An isoleucine stands out at this site on the target, a DUF488 family protein from Eubacterium. It sits in a helix beside a methionine, and the two make a small hydrophobic patch amid mostly charged and polar residues. The binder is a helical miniprotein of 63 residues. All structures and binding effects here are model predictions, so experiments might show something different.

Target: MMIETKRIYEPKNIMDGYRVLVDSYWPRGFTHSSANVDIWKKELAPSKELIRRFHSGKDSYESFKSQYLEELKNNQAVKTFLSDLKKRLKEENVTLIYSANNKEQNQAVILADYLNTILFQKNKAPRAA

Starting binder: MTESEREAAELARDTVRQAGNWLTPALERRFREYLRDNGFTQAEVDGAAAELVRLHEAKKRAQ

The two are predicted to dock like this:
């Protein structure tokens, strides 16, 4: 099983499994009940300064991605989440939920790719000999 | 069999197909939750979950 992403406005599906919201701010127009997420992990989301720079257009997506990856490498909450994921992915899928309009260029895509790379590195990219 | 019962049973078969050998108690709980949230009766939920379990057990024995 792999970590997937899904926009919060898309319908919930059985195969979503554990639904984790990774927005830096609580998405407008949702109550906790209507968001249909199992948990909000704002500590895994980009810093508020970084997300504001990206949304204002000051940072390109590539610059945003580079800086967010640096935040993730230094984030103890990510290490804790990885340990939980190793257990949970044996039982169900994990889906990172986000509110951003761009389905291809957002923090959830970056985070999912980062986590999947760590969890399945031997399967996708062999170790350097 | 009612239309709702047919739909619930079809969802069970599709879920097992998508899950493959990864049909777990967690997935069954999600399946039941999904049906309840979409207005299926308890009888329909129980019947569809029984189909899920049956297909899962058959898959395990074939492995």
């Amino acid at each position: 099983m792999m970590i997937e992403t899904k926009r919060i406005y898309e319908p919930k599906n059985i195969m979503d499994g554990y639904r984790v919201l990774v927005d830096s701010y609580w998405p407008r127009g949702f109550t906790h009940s209507s968001a249909n997420v199992d948990i909000w992990k704002k500590e895994l989301a980009p810093s508020k300064e970084l997300i504001r720079r990206f949304h204002s257009g000051k940072d390109s997506y590539e610059s945003f991605k580079s800086q967010y990856l640096e935040e993730l490498k230094n984030n103890q909450a990510v290490k804790t989440f990885l340990s939980d994921l190793k257990k949970r992915l044996k039982e169900e899928n994990v889906t990172l939920i986000y509110s951003a309009n761009n389905k291809e260029q957002n923090q959830a895509v970056i985070l999912a790719d980062y986590l999947n790379t760590i969890l399945f590195q031997k399967n996708k990219a062999p170790r350097a000999a | 069999m009612t239309e709702s019962e047919r739909e619930a049973a079809e969802l069970a078969r599709d879920t097992v197909r998508q899950a493959g050998n990864w049909l777990t108690p967690a997935l069954e709980r999600r399946f039941r939750e999904y049906l309840r949230d979409n207005g299926f009766t308890q009888a329909e939920v129980d019947g569809a979950a029984a189909e899920l379990v049956r297909l899962h057990e058959a898959k395990k024995r074939a492995q």

That isoleucine is the target's I14, and the binder covers it with L11, F31 and Y34, while Q18 and L27 meet the neighbouring target M15. The binder's loop residue W22 lies against target M1. On the binder's second helix, T24 hydrogen bonds to the backbone of target E91, A26 rests against E91 and E92, R30 forms salt bridges with D38 and E92, and E33 pairs with K12. This is the first working design. Substitutions are always in the binder.

## Mutant 1: L23K

By the model's reckoning, L23K is a far stronger binder than the working design. The leucine, in the loop before helix 2, has no stable contact with the target. The lysine lies against target E91 and makes a backbone-to-backbone hydrogen bond with it.

The surroundings shift too. Binder W22 leaves target M1 for G17 and a hydrogen bond to N93, and binder T15 reaches I14, while the T24 hydrogen bond and the A26 contact with E92 disappear. A positive, flexible side chain probably helps seat the loop beside the target's two glutamates. L23K is carried forward.

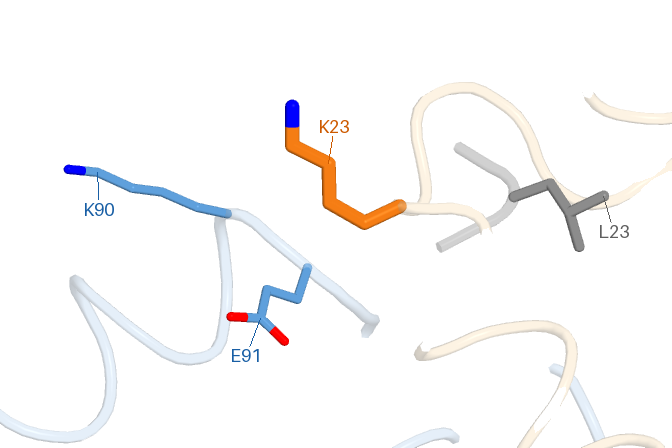
L23K near target K90 and E91, with the old binder laid onto the new pose, the old side chain in gray, the new one in orange and target residues in blue. Dashes in these pictures mark polar contacts in a single prediction; the text goes by what most predictions agree on, which may be fewer bonds.

## Mutant 2: K23E

K23E is predicted to engage the target less strongly than the working design does. Glutamate keeps both the backbone hydrogen bond and the packing with target E91, so the contacts alone do not explain the loss. Charge is the likely cause, since an acid now sits against an acid. K23 stays.

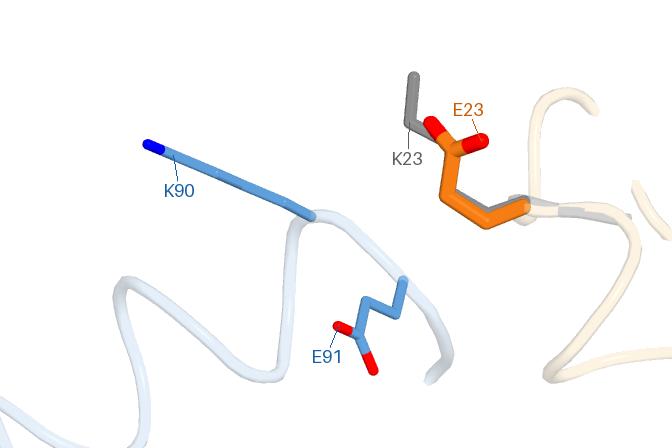
K23E with target K90 and E91.

## Mutant 3: A26Y+E33W

The takeaway for A26Y+E33W is that predicted binding deteriorates sharply. The model cannot place this mutant reliably. In the working design, A26 fits against target E91, and E33 forms a salt bridge with K12 while lying near the like-charged D38. Two large rings on helix 2 could crowd the interface, and the tryptophan cannot form that salt bridge, but either substitution might be responsible.

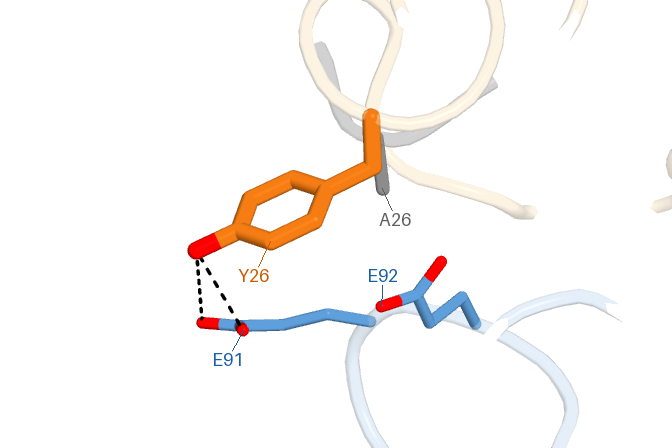
A26Y with target E91 and E92.

## Mutant 4: R30E+D37T

The model makes R30E+D37T a much weaker binder than the working design, with no dependable pose. Binder R30 normally bridges target D38 and E92, and both lies against G17 and hydrogen bonds to its backbone. Glutamate would put a negative charge between two carboxylates. Binder D37 only grazes target K12 and N36, so I suspect the charge reversal, though the pair does not prove it.

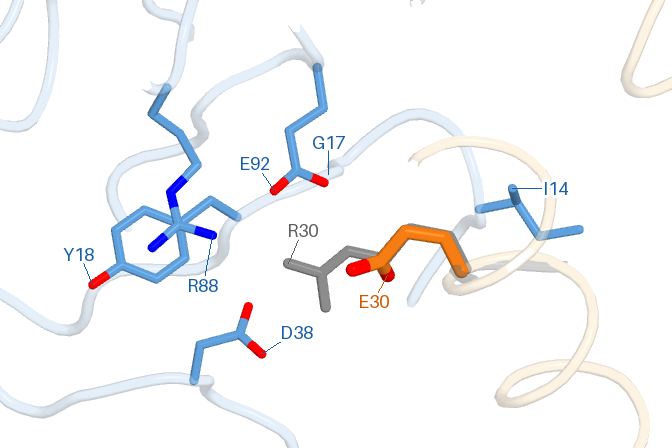
R30E laid onto the earlier design's pose, with target residues including G17, D38, R88 and E92.

## Mutant 5: E7R+P25E

E7R+P25E is expected to engage the target more strongly than the working design. Neither position holds a contact with the target before or after, so the contacts offer no explanation. Position 7 is in helix 1 and position 25 is near the start of helix 2, where effects on helix stability or long-range electrostatics are conceivable. Both substitutions are carried forward.

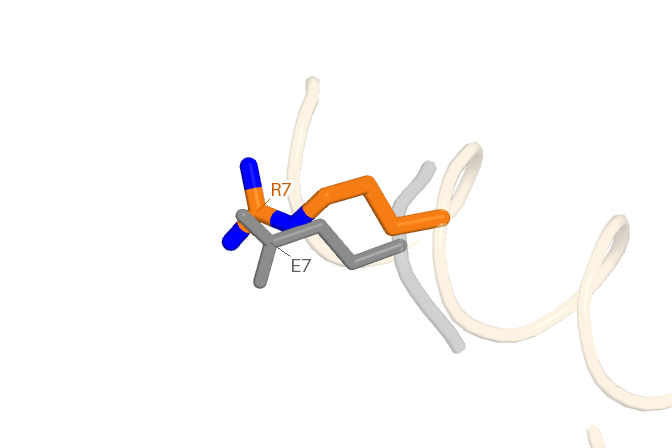
E7R, with no target residue close enough to be drawn.

## Mutant 6: A19W

With A19W, computed binding falls steeply. The loop alanine only brushes target M15, and the tryptophan does no more despite its size. Binder W22 gains a contact with target E91, which hints that the loop adjusts around the added bulk, but the contacts do not account for so large a loss. A19 stays.

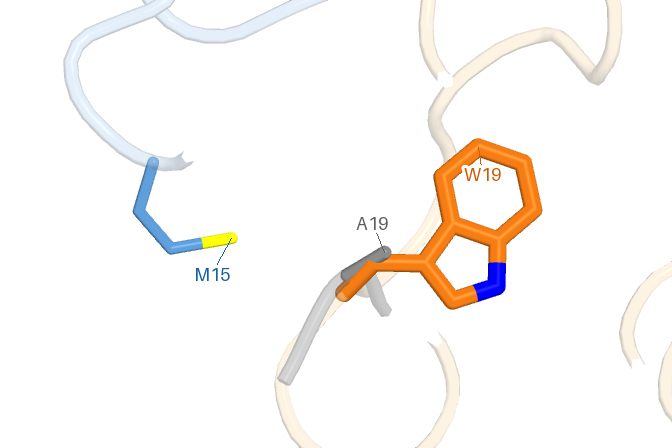
A19W with target M15.

## Mutant 7: R30Q+Y34E

By the model's reckoning, R30Q+Y34E binds far more weakly than the working design, and its position on the target is uncertain. Glutamine can hydrogen bond but lacks the charge to pair with target D38 and E92. Glutamate replaces the ring that covers target I14 with a carboxylate. Helix 2 thus gives up a charged and a hydrophobic contact together, and their costs cannot be separated.

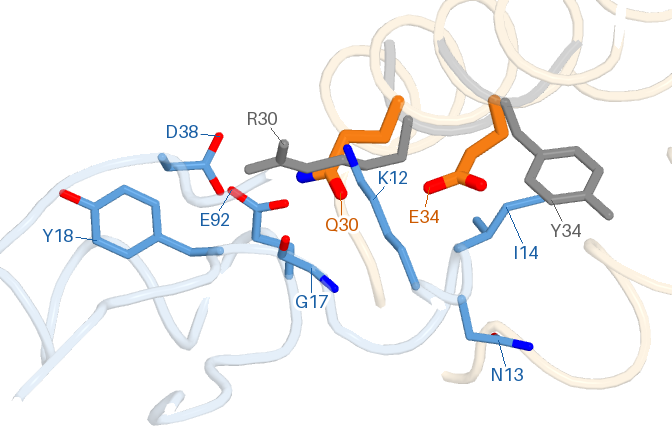
R30Q+Y34E laid onto the earlier design's pose, with target residues including I14, G17, D38 and E92.

## Mutant 8: Y34W

In the prediction, Y34W engages the target less strongly than the working design. The tyrosine sits well against target I14, whereas the tryptophan makes only glancing contact. The larger ring apparently cannot present its face to the isoleucine as well from this point on helix 2, so Y34 stays.

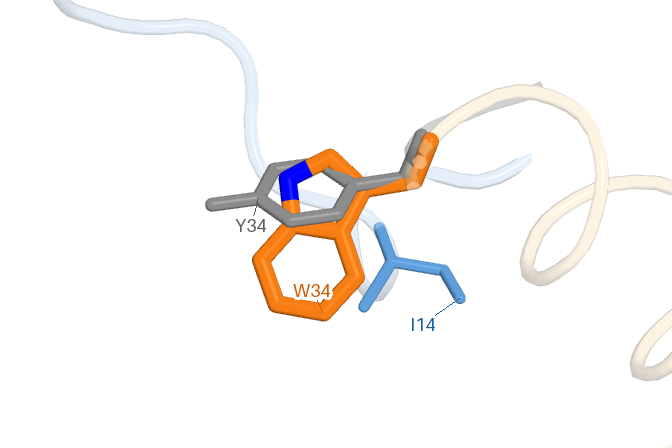
Y34W with target I14.

## Mutant 9: Q18L+W22L

For Q18L+W22L, the takeaway is a large drop in predicted binding. In the working design, W22 spans target M15, G17, E92 and N93 and hydrogen bonds to N93. Leucine keeps only E92, picks up M1 and has no side-chain donor. At binder position 18, in helix 1, leucine makes less contact with target M15 than glutamine does, despite being more hydrophobic. Both losses may contribute.

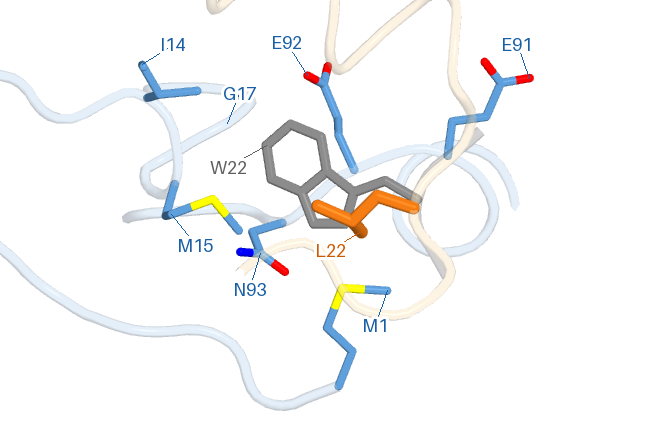
W22L with target residues including M1, M15, G17, E92 and N93.

## Mutant 10: W22M+R30Q

W22M+R30Q is modelled as a far weaker binder than the working design, and no trustworthy complex emerges. Methionine lacks the indole's broad face and its donor for target N93, while glutamine cannot make the salt bridges to D38 and E92. Both original residues contact target G17 and E92, so this pair probably undermines the same patch from two sides.

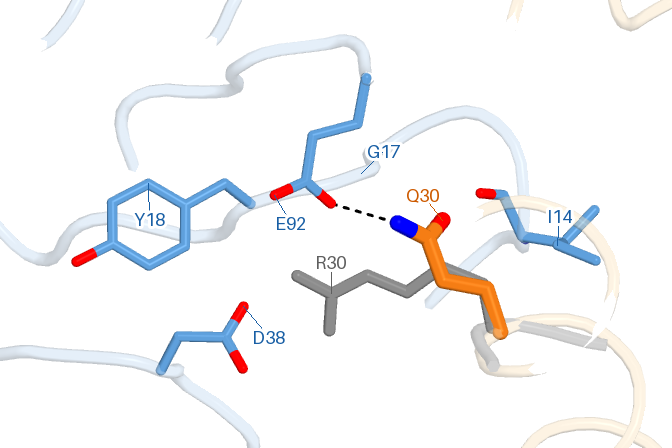
R30Q with target residues including G17, D38 and E92.

## Mutant 11: Q18Y+W22H

Q18Y+W22H is predicted to engage the target much less strongly than the working design. Histidine stays against target E92 and N93 and hydrogen bonds to N93, now including its backbone, but no longer reaches M15 or G17. The new tyrosine only skims target M15. Hydrogen bonding to N93 seems unable to make up for the packing lost at the two positions.

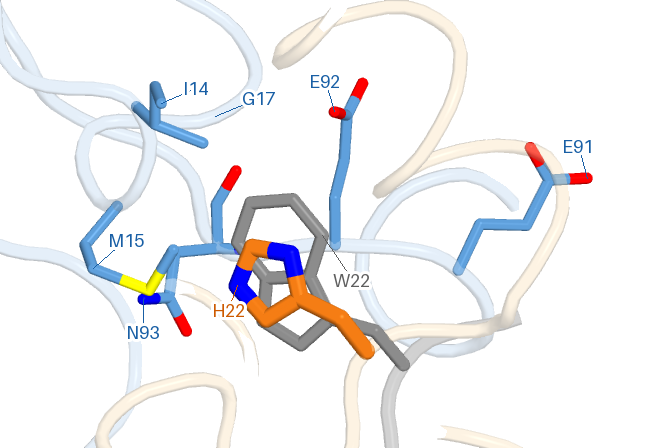
W22H with target residues including M15, G17, E92 and N93.

## Mutant 12: L35A+H56F

With L35A+H56F, predicted binding improves. Position 35 in helix 2 and position 56 in helix 3 make no lasting target contact in either form. Binder L11, however, regains the packing against target I14 that it has in the starting design. A small adjustment among the binder's helices could explain this, though neither substitution can be credited alone. Both join the working design.

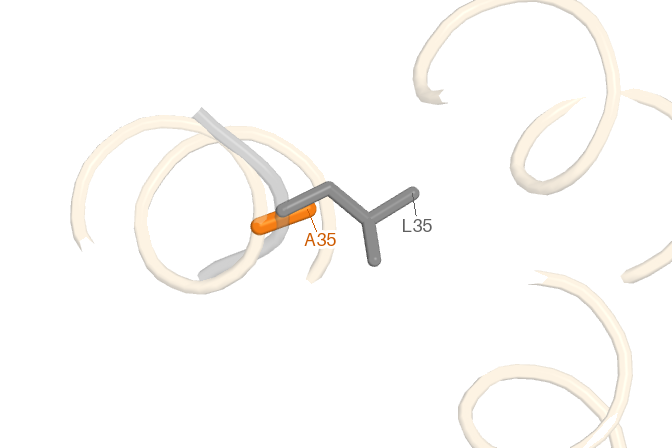
L35A, with no target residue close enough to be drawn.

## Mutant 13: N21D+K23L

The model rates N21D+K23L a much weaker binder than the working design. The asparagine's faint contacts with target M1 and K90 vanish, and the restored leucine loses the packing and backbone hydrogen bond with E91. Binder W22 comes away from target M15, G17 and E92, while the starting design's T24 hydrogen bond and A26 contact with E92 return. This looks like the first mutant in reverse, suggesting that position 23 governs how the loop sits, although N21D may add to the loss.

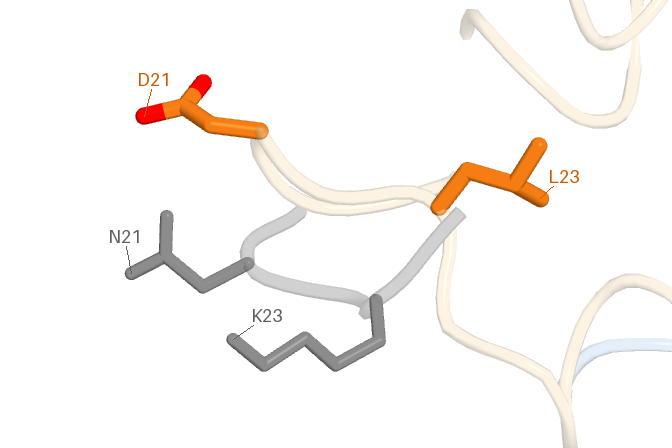
N21D+K23L with the old binder laid onto the new pose and no target residue close enough to be drawn.

## Mutant 14: A26V

A26V is expected to engage the target about as strongly as the working design. Valine contacts target E92 where alanine contacts E91. Binder W22 loses its hydrogen bond to N93, and R30 loses its contacts with G17 but keeps its salt bridges. A little extra bulk seems tolerable here, and those lost contacts appear dispensable in this setting. The working design keeps alanine.

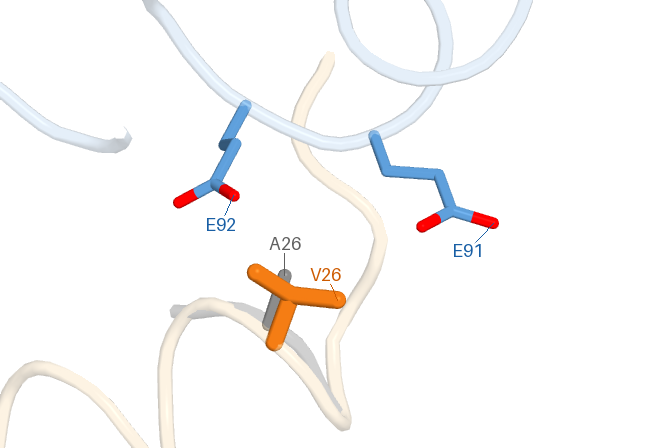
A26V with target E91 and E92.

## Mutant 15: R30F

The takeaway for R30F is that computed binding deteriorates badly. The model finds no convincing placement, and this time the substitution at position 30 stands alone. Phenylalanine offers bulk but neither charge for target D38 and E92 nor a donor for the G17 backbone. Arginine appears to suit this acidic spot even with target R88 nearby, and it stays.

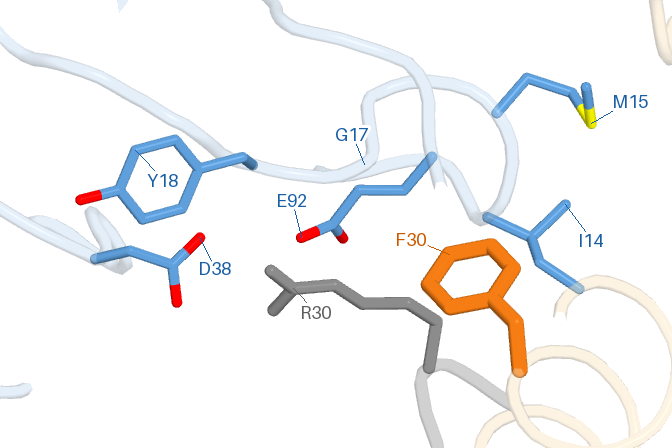
R30F with target residues including G17, D38 and E92.

## Mutant 16: L27I+R30L

By the model's reckoning, L27I+R30L is a far weaker binder than the working design, with no well-defined pose. Binder L27, on helix 2, touches target I14 and M15 only lightly, and isoleucine is a modest change. Leucine at position 30 cannot pair with the target's acids, which is probably enough to explain the result, so we learn little about L27I.

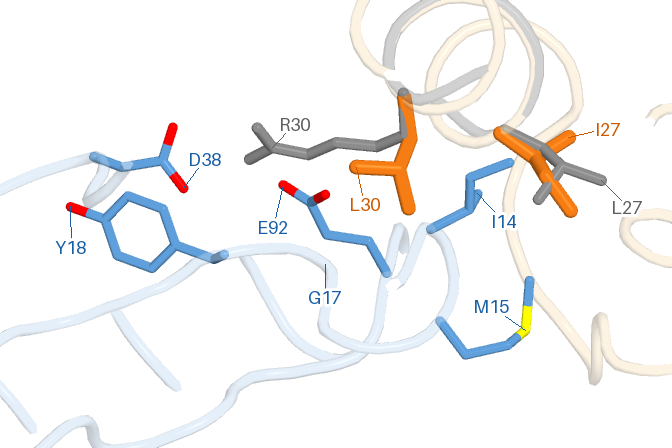
L27I+R30L laid onto the earlier design's pose, with target residues including I14, M15, D38 and E92.

## Mutant 17: A19V+L27F

A19V+L27F is predicted to engage the target far less strongly than the working design. Phenylalanine makes fuller contact with target I14 than leucine does, but valine loses the contact that A19 now makes with target M15. As with A19W, enlarging position 19 accompanies a large loss, suggesting that the loop needs a small residue there. The phenylalanine could also be disturbing the fit.

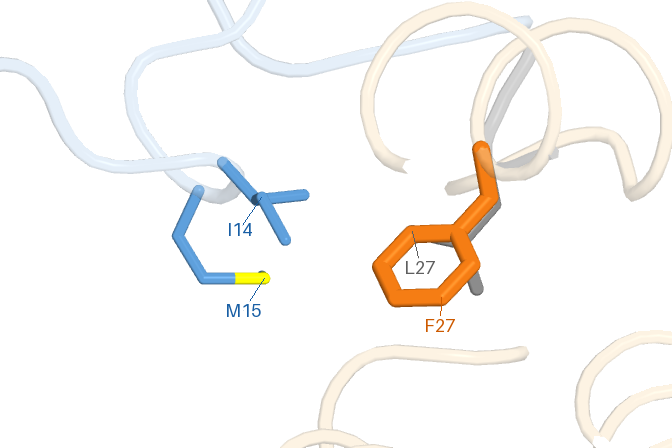
L27F with target I14 and M15.

## Mutant 18: K23R+Y34F

For K23R+Y34F, predicted binding holds roughly steady. Arginine preserves the packing and backbone hydrogen bond with target E91, and phenylalanine still covers I14. Unless opposing effects cancel, either basic residue serves at position 23, and the hydroxyl at position 34 matters little. The working design is unchanged.

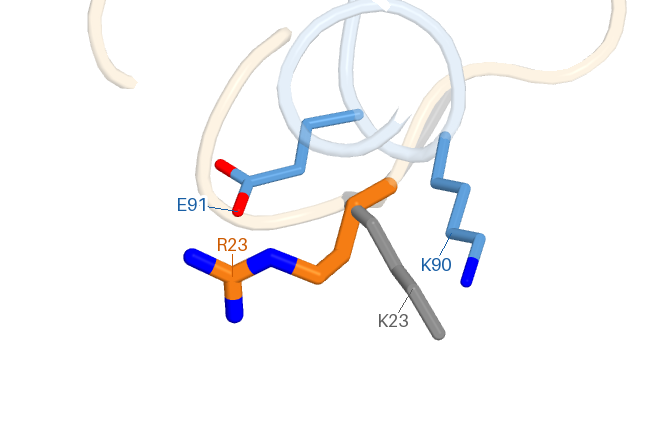
K23R with target K90 and E91.

## Mutant 19: L27Q+R30G

L27Q+R30G comes out of the model as a much weaker binder than the working design, and cannot be placed with confidence. Glutamine brings a polar group toward target I14 and M15. Glycine removes the side chain that bridges D38 and E92 and may also destabilize helix 2. Losing the arginine probably suffices, so the cost of L27Q is unknown.

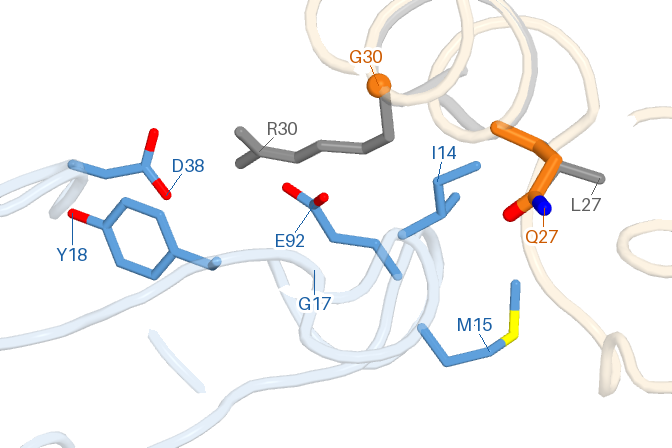
L27Q+R30G laid onto the earlier design's pose, with target residues including I14, M15, D38 and E92.

## The final design

The best design overall is mutant 12, carrying E7R+L23K+P25E+L35A+H56F. It is predicted to bind far more strongly than the starting design, and the model is confident of its interface.

Final binder: MTESERRAAELARDTVRQAGNWKTEALERRFREYARDNGFTQAEVDGAAAELVRLFEAKKRAQ

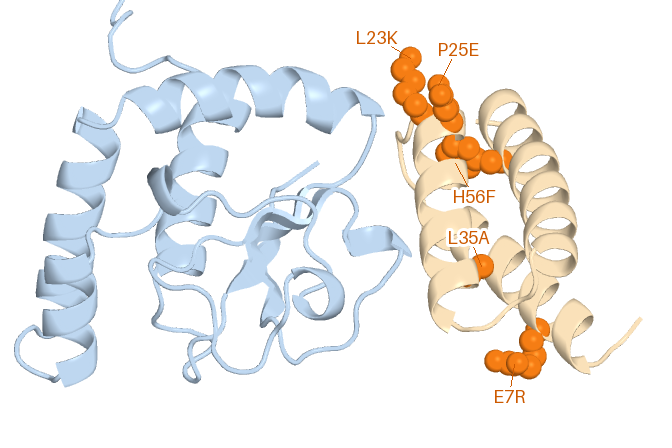
The final complex, with the target in pale blue, the binder in pale orange and side chains that differ from the start as orange spheres.

## What this target wants

The predictions favor arginine at binder position 30, between target D38 and E92. Every mutant lacking it loses a reliable pose, although only R30F tests the position alone. They also favor lysine or arginine at binder position 23, against target E91, and tryptophan at 22, spanning M15, G17, E92 and N93. The case for tryptophan rests on its contacts and on paired substitutions.

Over the hydrophobic patch, the favored arrangement puts binder L11, T15 and a tyrosine or phenylalanine at 34 against target I14, with binder Q18 and A19 against target M15. Position 26 accepts alanine or valine. Substitutions away from the interface can also improve predicted binding, for reasons that remain unclear.

The predictions argue against giving up the arginine at 30, placing an acid or leucine at 23, shrinking the side chain at 22, or adding bulk at 19 or 34. On this small patch, a close fit appears to count for more than a larger hydrophobic side chain.